The target is a JAB domain-containing protein from Anaerobutyricum, and the sequence shown may be one domain of it.
Target sequence: MEIKVSEVMQREDNSLYLKEIEVINYEKMKILNTPDNVVKLMTDVFEINKKISEEIFVIALTTDSKPLHFFRLNRGTVNTSLFDTRGLMISLLLANASAFVVIHNHPSGGILPSKPDIVMTQKLNKAAELLGLTFADHIIVGKREDHYSFREFYDDLAKVQ
Starting design, a 63-residue minibinder: MSPSKDEQLSPDILENLKEFLESREEKYGIPPDSPLRRRVARALESGDREELDEVVREIRRFR

Predicted complex (target, then binder):
Amino acid sequence: MEIKVSEVMQREDNSLYLKEIEVINYEKMKILNTPDNVVKLMTDVFEINKKISEEIFVIALTTDSKPLHFFRLNRGTVNTSLFDTRGLMISLLLANASAFVVIHNHPSGGILPSKPDIVMTQKLNKAAELLGLTFADHIIVGKREDHYSFREFYDDLAKVQ
Amino acid sequence: MSPSKDEQLSPDILENLKEFLESREEKYGIPPDSPLRRRVARALESGDREELDEVVREIRRFR
Repeated sequence: MEIKVSEVMQREDNSLYLKEIEVINYEKMKILNTPDNVVKLMTDVFEINKKISEEIFVIALTTDSKPLHFFRLNRGTVNTSLFDTRGLMISLLLANASAFVVIHNHPSGGILPSKPDIVMTQKLNKAAELLGLTFADHIIVGKREDHYSFREFYDDLAKVQ
Repeated sequence: MSPSKDEQLSPDILENLKEFLESREEKYGIPPDSPLRRRVARALESGDREELDEVVREIRRFR
């Protein structure tokens, strides 16, 4: 598959477009329909499990779980991370996404959700429902391929507390 | 968004982890008297984030 790492960019007239910053070929899978596949891709290609700071990616998907674009949302400093719901939703709409996955790492190696992770999941689920997008999963990666998937524990992300 | 080491898990997450761990212990046939079963029981009783994180990661590796 082609892994398109993209950013939303602005023209001088303030119109928006998607710029493909990097395109990487990855042949180990075709679709991202399971947490295991997402984690495998993200560890193989982006080494998200090895980063010393929190990194957040959002993967825009088709209805059949084929990746459209990979967005790097945040490279937080130690102990801080800023999340931009507006920017995320702009990215997904410009990508013509039907669904999306949020994935981030905990550099400590822990995989269980923090309170901010729960709040972000709730907020994104509400936004996705209003916009007609499927929030397919939120995945937290620790060391190697250790991970927590919210979807594995919740058949409806509106129930996350 | 890494938790602080002292941050408590929400009651909802803790209950889901209990169901997950118990289900996987049964699915994988983990012996009732094994060290892993004892560690799971202790982690659930204490509610300690680090202990729970360790047993969750260990049980997920059974595949």
The structures and binding outcomes described here all come from a structure prediction model; none is a laboratory measurement.

The starting design serves as the working design, and the edit is R49Y, in helix 3 of the binder. It is predicted to diminish binding by a large margin, so R49 stays. The R49 side chain hydrogen-bonds to the backbone of the target's L112 and P113. Y49 keeps only the bond to L112 and packs against that residue. Tyrosine is aromatic and uncharged, and the added packing probably doesn't replace what the charged arginine provides.

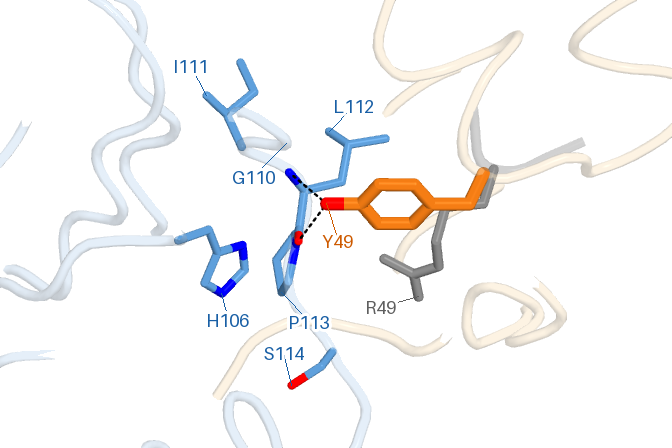
Close-up of R49Y, with the old side chain in gray, the new one in orange and target residues including L112 and P113 in blue. Each close-up shows one of several predicted models, with close polar atoms joined by dashes; the discussion ignores those that don't recur across predictions.

The next mutant carries S2D, in the loop at the binder's N-terminus. The predicted effect is neutral, and the working design is kept unchanged. S2 hydrogen-bonds to the target's E54 through both its backbone and its side chain, and it packs on H106. D2 gives up the E54 bonds, keeps H106, and reaches P107 and S108, with side-chain hydrogen bonds to S108 and its backbone. An acid has little reason to stay beside the acidic E54, so the new bonds to S108 may simply offset the lost ones.

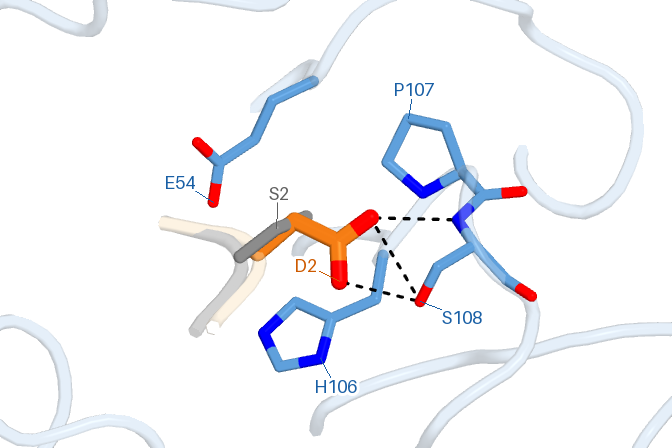
Close-up of S2D beside the target's E54, H106, P107 and S108.

D12E lengthens an acidic side chain in helix 1 of the binder. By the model, this mutant is less likely to bind, and D12 is retained. D12 hydrogen-bonds to the target's Y154 and packs on it. E12 still packs on Y154, but its hydrogen bond now goes to the backbone of Q161. The charge is the same in both, so the extra length is the likelier source of the loss.

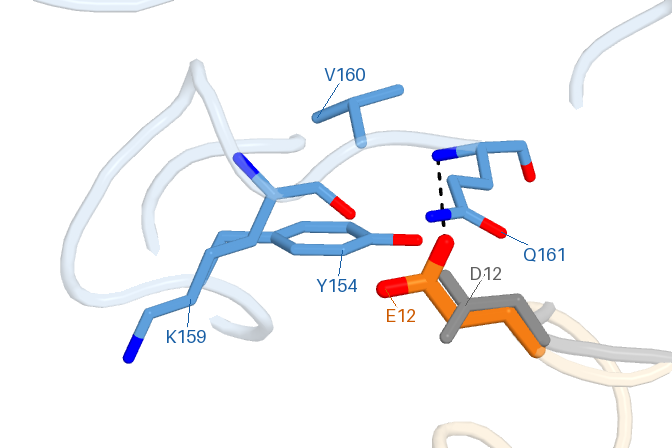
Close-up of D12E near the target's Y154 and Q161.

R61I replaces a charged residue in helix 3 with a nonpolar one. The predicted effect is strongly negative, and the working design keeps R61. That arginine forms a salt bridge with the target's D146, although it also sits near the like-charged R144. I61 makes no lasting contact with the target. Elsewhere, D53 loses a hydrogen bond to the backbone of L112 and R57 no longer packs on I111. An uncharged isoleucine cannot pair with D146, which plausibly explains much of the drop.

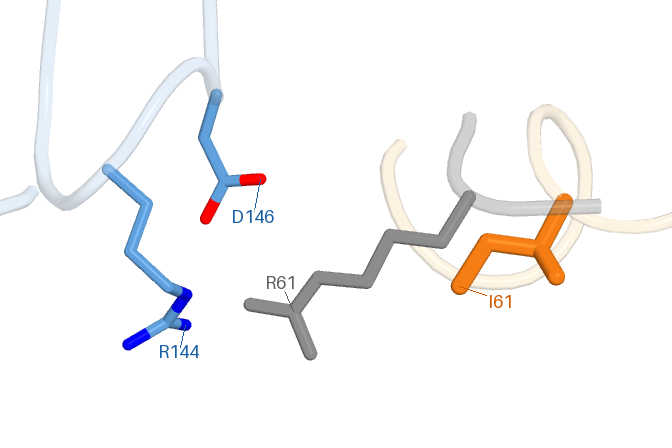
Close-up of R61I near the target's R144 and D146.

N16R puts a longer, positively charged side chain in helix 1. Binding is predicted to stay about level, so the edit is not carried forward. N16 packs on the target's F153 and hydrogen-bonds to Y154. R16 packs on both residues and hydrogen-bonds to the backbone of F153 instead. One polar contact replaces another, which fits the flat result.

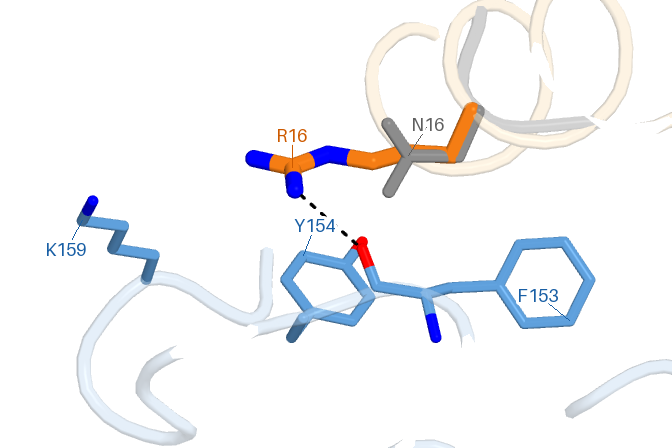
Close-up of N16R near the target's F153 and Y154.

Three edits come together in the next mutant: P3R and E7K in the N-terminal loop, and R63K at the C-terminal end. Together they are predicted to diminish binding, and none is adopted. P3 packs on the target's S114, while R3 turns to H106 and S108, hydrogen-bonding to both. E7 packs on S114 and K115 and hydrogen-bonds to the backbone of K115; K7 holds none of this. K63 also loses the salt bridge that R63 makes with D36. A lysine at position 7 would face the like-charged K115, a likely handicap, but the edits' separate shares are unknown.

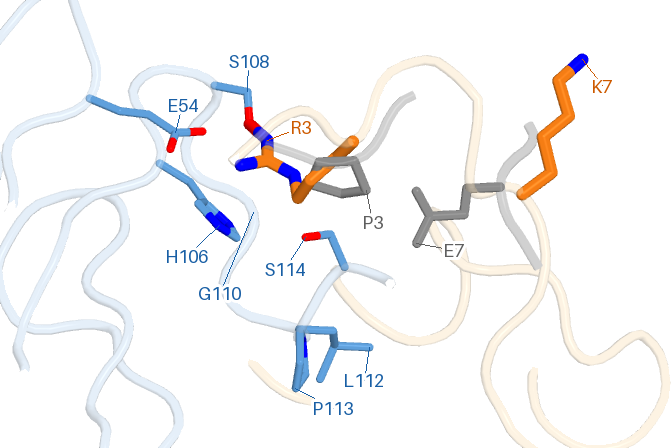
Close-up of P3R and E7K, with target residues including H106, S108 and S114.

M1F, P3L and E7P all fall in the same N-terminal stretch. This mutant is less likely to bind, by the model, and the working design stands. F1 keeps the backbone hydrogen bonds of M1 to the target's E54, H106 and S114, adds others to H104 and D117, and packs more widely, reaching I56, R75 and T80. Meanwhile L3 and P7 make no steady contact, so the P3 packing on S114 and all the E7 contacts disappear. Proline has no acidic group to replace that of E7, which may outweigh the gains at position 1, though the edits are not separated.

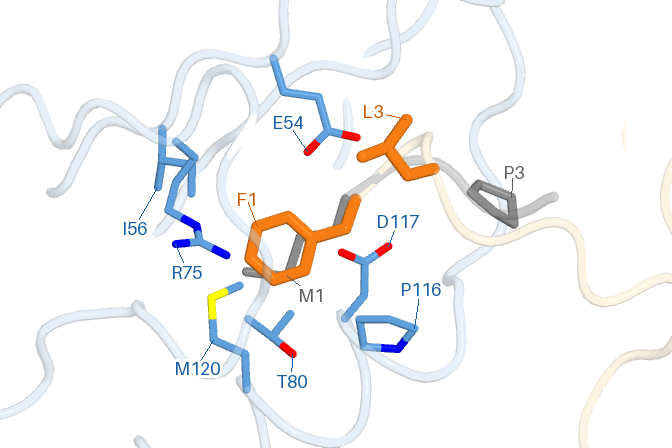
Close-up of M1F and P3L, with target residues including E54, P116, D117 and M120.

D12W returns to helix 1, at the position where glutamate was tried. The edit is predicted to diminish binding, and D12 remains in place. W12 packs on the target's Q161 and loses both the hydrogen bond and the packing that D12 has with Y154. Tryptophan is bulky and uncharged, so it is probably a poor stand-in for a small acid here.

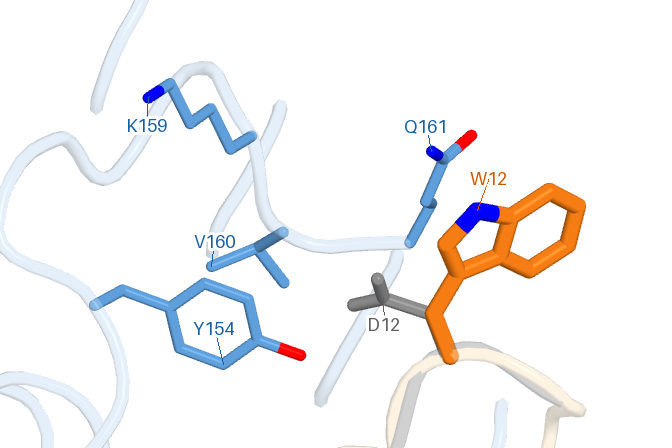
Close-up of D12W near the target's Y154 and Q161.

R57H changes a helix 3 residue that packs on the target's I111 and D146. The predicted effect is negative, and R57 is kept. H57 hydrogen-bonds to D146 and packs on R144, but leaves I111. Nearby, the salt bridges from R61 to D146 and from R24 to E152 are lost, while the binder's own E54 gains one with R144. Histidine is shorter than arginine, and the lost ion pairs may matter more than the new hydrogen bond.

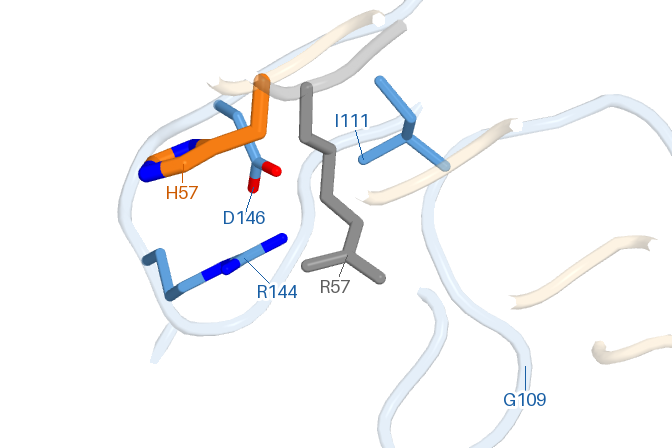
Close-up of R57H, with the target's G109, I111, R144 and D146.

E7H, F20V and R57M are spread over the N-terminal loop, helix 1 and helix 3. As a set they are predicted to diminish binding, and the working design does not change. H7 loses the contacts of E7 with the target's S114 and K115. V20 still packs on F153, as F20 does, and M57 still packs on I111 and D146. D12 also loses its contacts with Y154. The missing E7 contacts are one plausible cause; another is the smaller, non-aromatic side chain at position 20. The set cannot decide between them.

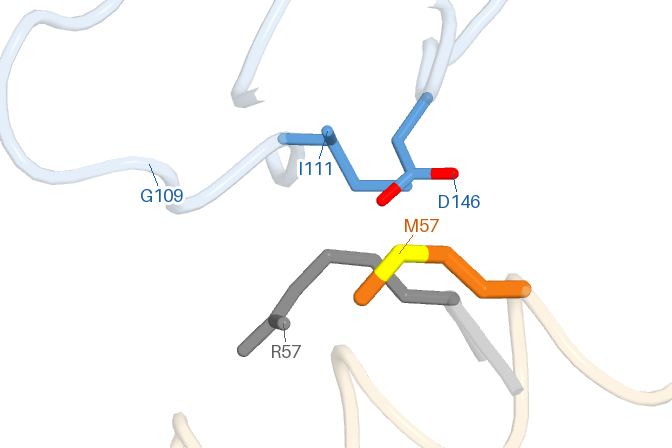
Close-up of R57M, with the target's G109, I111 and D146.

The next mutant combines E7K, L52I and R63H. It is less likely to bind, by the model, and all three edits are dropped. I52, in helix 3, packs more firmly on the target's L112 than L52 does. At the same time, K7 loses the E7 contacts with S114 and K115, and H63 loses the salt bridge with D36. The likeliest reading is that the small nonpolar gain does not pay for these polar losses, but no single edit can be blamed.

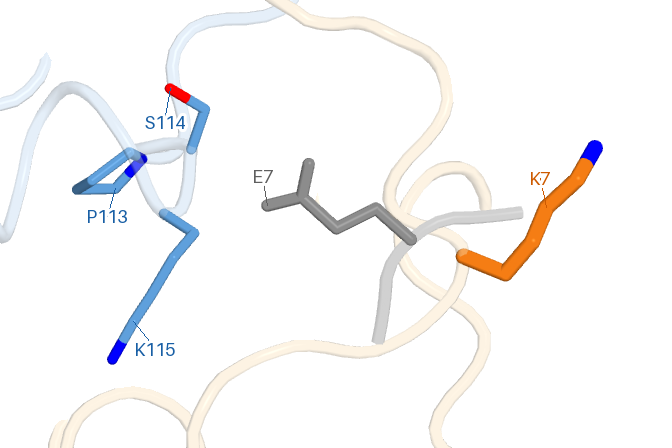
Close-up of E7K, with the target's P113, S114 and K115.

E45A removes an acidic side chain from helix 2. The predicted effect is neutral, and E45 is retained. Neither E45 nor A45 has a steady contact with the target, so a flat outcome is unsurprising.

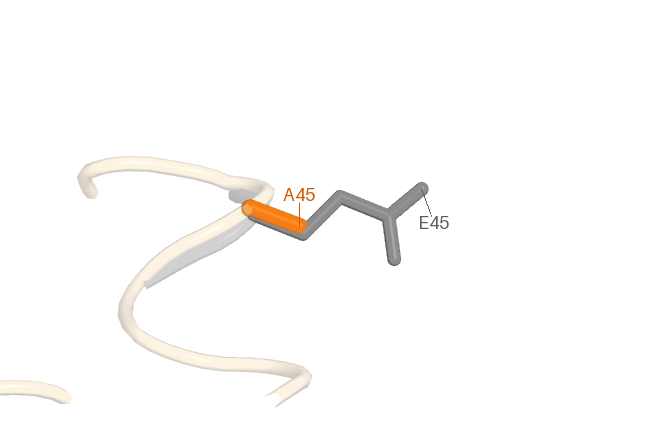
Close-up of E45A, where no target residue is close enough to be drawn.

R61K tests another side chain at the helix 3 position where isoleucine was tried. The edit is predicted to diminish binding by a large margin, and R61 stays. Although lysine keeps the positive charge, K61 makes no steady contact, and the salt bridge with the target's D146 is gone. R57 also leaves I111. New hydrogen bonds from D12 to the backbone of Q161 and from N16 to the backbone of F153 do not rescue the mutant. Charge alone appears insufficient at this position.

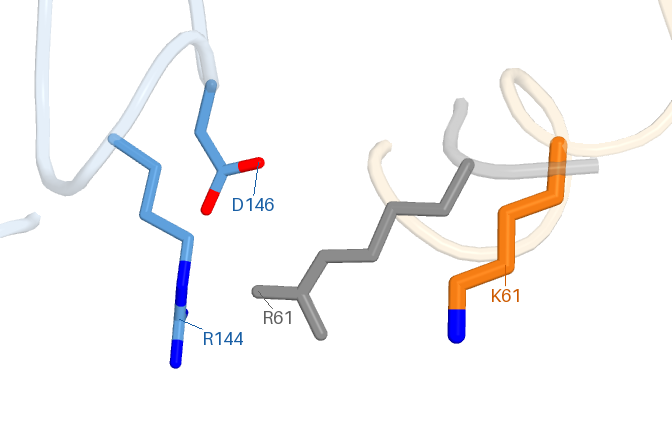
Close-up of R61K near the target's R144 and D146.

S2P, E7D and N16E are made together, two in the N-terminal loop and one in helix 1. The predicted effect is strongly negative, and the working design is left as it was. P2 has only marginal contact with the target and loses the hydrogen bonds of S2 to E54. D7 keeps the packing on S114 and the hydrogen bond to the backbone of K115, but not the packing on K115. E16 packs on F153 and Y154 without the hydrogen bond of N16. Proline's lack of a polar side chain may contribute, but the blame cannot be assigned.

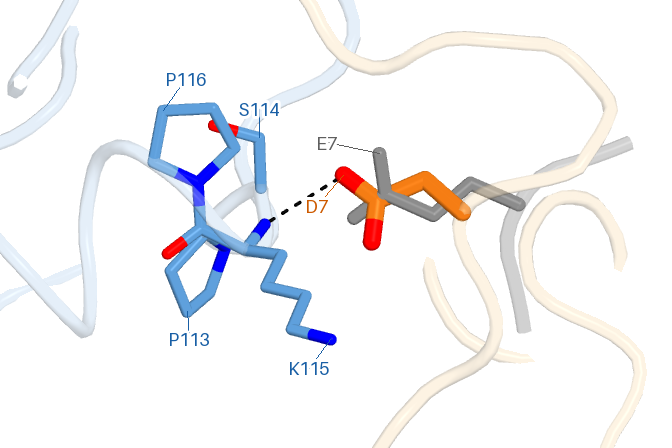
Close-up of E7D, with the target's P113, S114, K115 and P116.

M1S, S2D and F20W form the next mutant, with two edits at the N-terminus and one in helix 1. Together they are predicted to boost binding, and this mutant becomes the working design. S1 keeps the backbone hydrogen bonds to the target's E54, H106 and S114, adds one to D117, and gains a side-chain bond to S114, though it loses the packing on M120. D2 bonds to S108 and, unlike in the mutant with S2D alone, keeps its backbone bond to E54. W20 still packs on F153, now with a larger aromatic surface. Since S2D alone is neutral, the gain probably needs M1S, F20W or the combination; which one is unresolved.

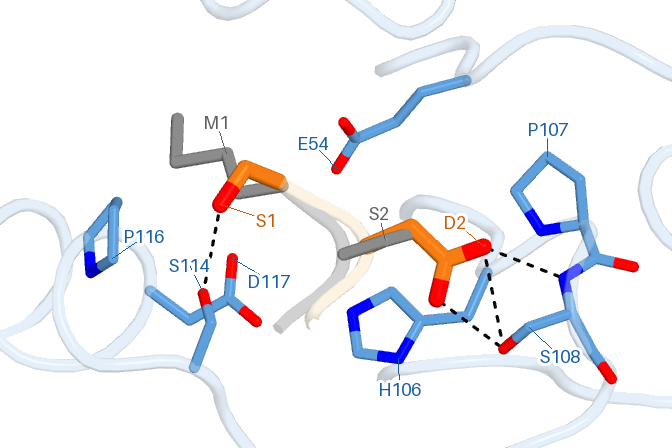
Close-up of M1S and S2D, with target residues including E54, S108, S114 and D117.

Against this new working design, R49K revisits helix 3. It is predicted to diminish binding by a large margin, so R49 is kept. K49 packs on the target's L112 but loses the hydrogen bonds to the backbone of L112 and P113. Lysine retains the charge, yet it offers fewer hydrogen-bonding groups than arginine, which may be why it falls short.

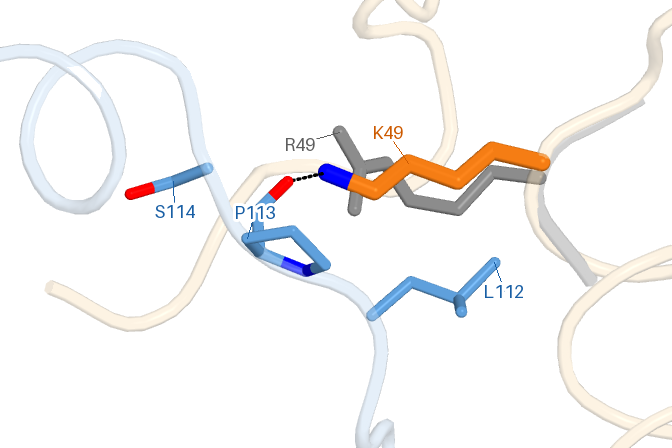
Close-up of R49K, with the target's L112, P113 and S114.

L52R brings a charged side chain to helix 3, where L52 only grazes the target's L112. The predicted effect is strongly negative, and L52 remains. The model does not place this mutant confidently on the target, so there are no new contacts to interpret. A large charged group next to a nonpolar leucine is a plausible source of the trouble.

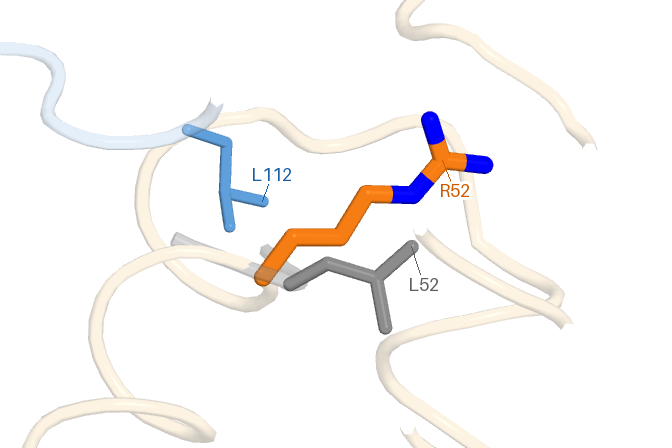
Close-up of L52R near the target's L112.

S10P, P32E and D53N are made together, two in loops and one in helix 3. This mutant is much less likely to bind, by the model, and the working design is unchanged. P10 gains packing on the target's K115 and I118, while position 32 has no steady contact before or after. N53 keeps the contacts of D53 with G110, I111 and L112, but has no negative charge. Hydrogen bonds from E7 to the backbone of K115 and from D12 to Y154 and the backbone of Q161 are lost. The contacts do not show which edit is responsible.

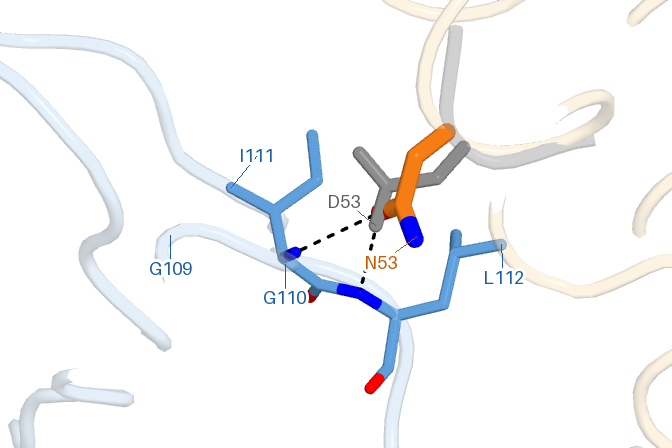
Close-up of D53N, with the target's G109, G110, I111 and L112.

I13L exchanges one nonpolar side chain for another of the same size in helix 1. The edit is predicted to boost binding, and it joins the working design. I13 packs on the target's I118 and Y154, whereas L13 packs on I118 and P113. L9 loses its packing on L112, so the change is not all gain. Leucine's different branching may suit the nonpolar pair P113 and I118 better.

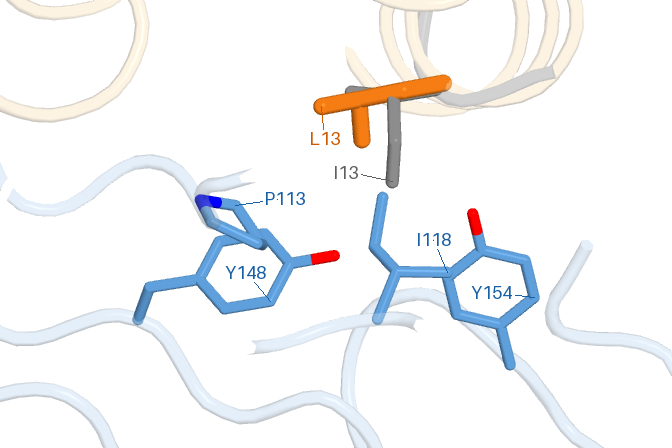
Close-up of I13L, with the target's P113, I118, Y148 and Y154.

The last working design is the best overall. It differs from the starting design by M1S, S2D, I13L and F20W, and is predicted to bind far better.
Final design: SDPSKDEQLSPDLLENLKEWLESREEKYGIPPDSPLRRRVARALESGDREELDEVVREIRRFR

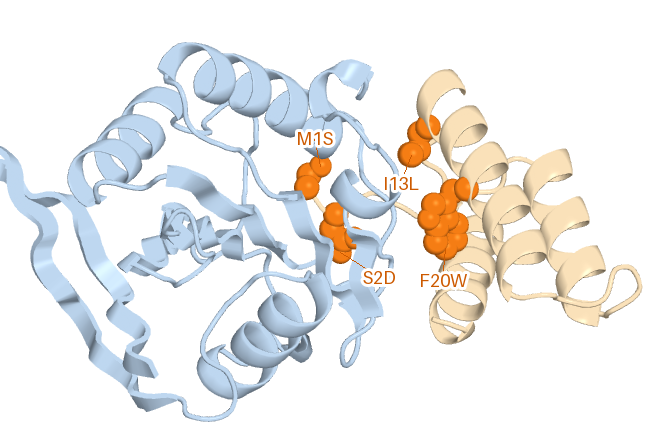
The whole final complex, with the target in pale blue, the binder in pale orange and the side chains that differ from the start as orange spheres.

For this target, the predictions favor arginine at binder positions 49 and 61. At 49, its side chain bonds to the backbone of L112 and P113, and neither tyrosine nor lysine is an adequate substitute. At 61, isoleucine and lysine both fail badly in the starting design, where the arginine pairs with D146; that pairing is not among the final design's contacts, so its role there is less certain. R57 also looks worth keeping, since histidine is unfavorable on its own and methionine appears only in a losing set.

In helix 1, a short acid is favored at position 12 over glutamate or tryptophan, and leucine over isoleucine at 13, against P113 and I118. Position 16 tolerates asparagine or arginine. An aromatic residue at 20 suits F153, and tryptophan belongs to a favorable set, though its own share is unproven.

At the N-terminus, small polar S1 and acidic D2 work well together near E54, S108 and S114, but aspartate at 2 does nothing alone. E7 is best left in place: every set that replaces it does worse, although it is never tested by itself. The same caution applies to R63 and its salt bridge with D36, and to D53 beside the G110 to L112 loop. What the predictions advise against most clearly is a charged residue at 52, next to L112, and the loss of arginine at 49 or 61. Position 45, away from the interface, offers little to gain.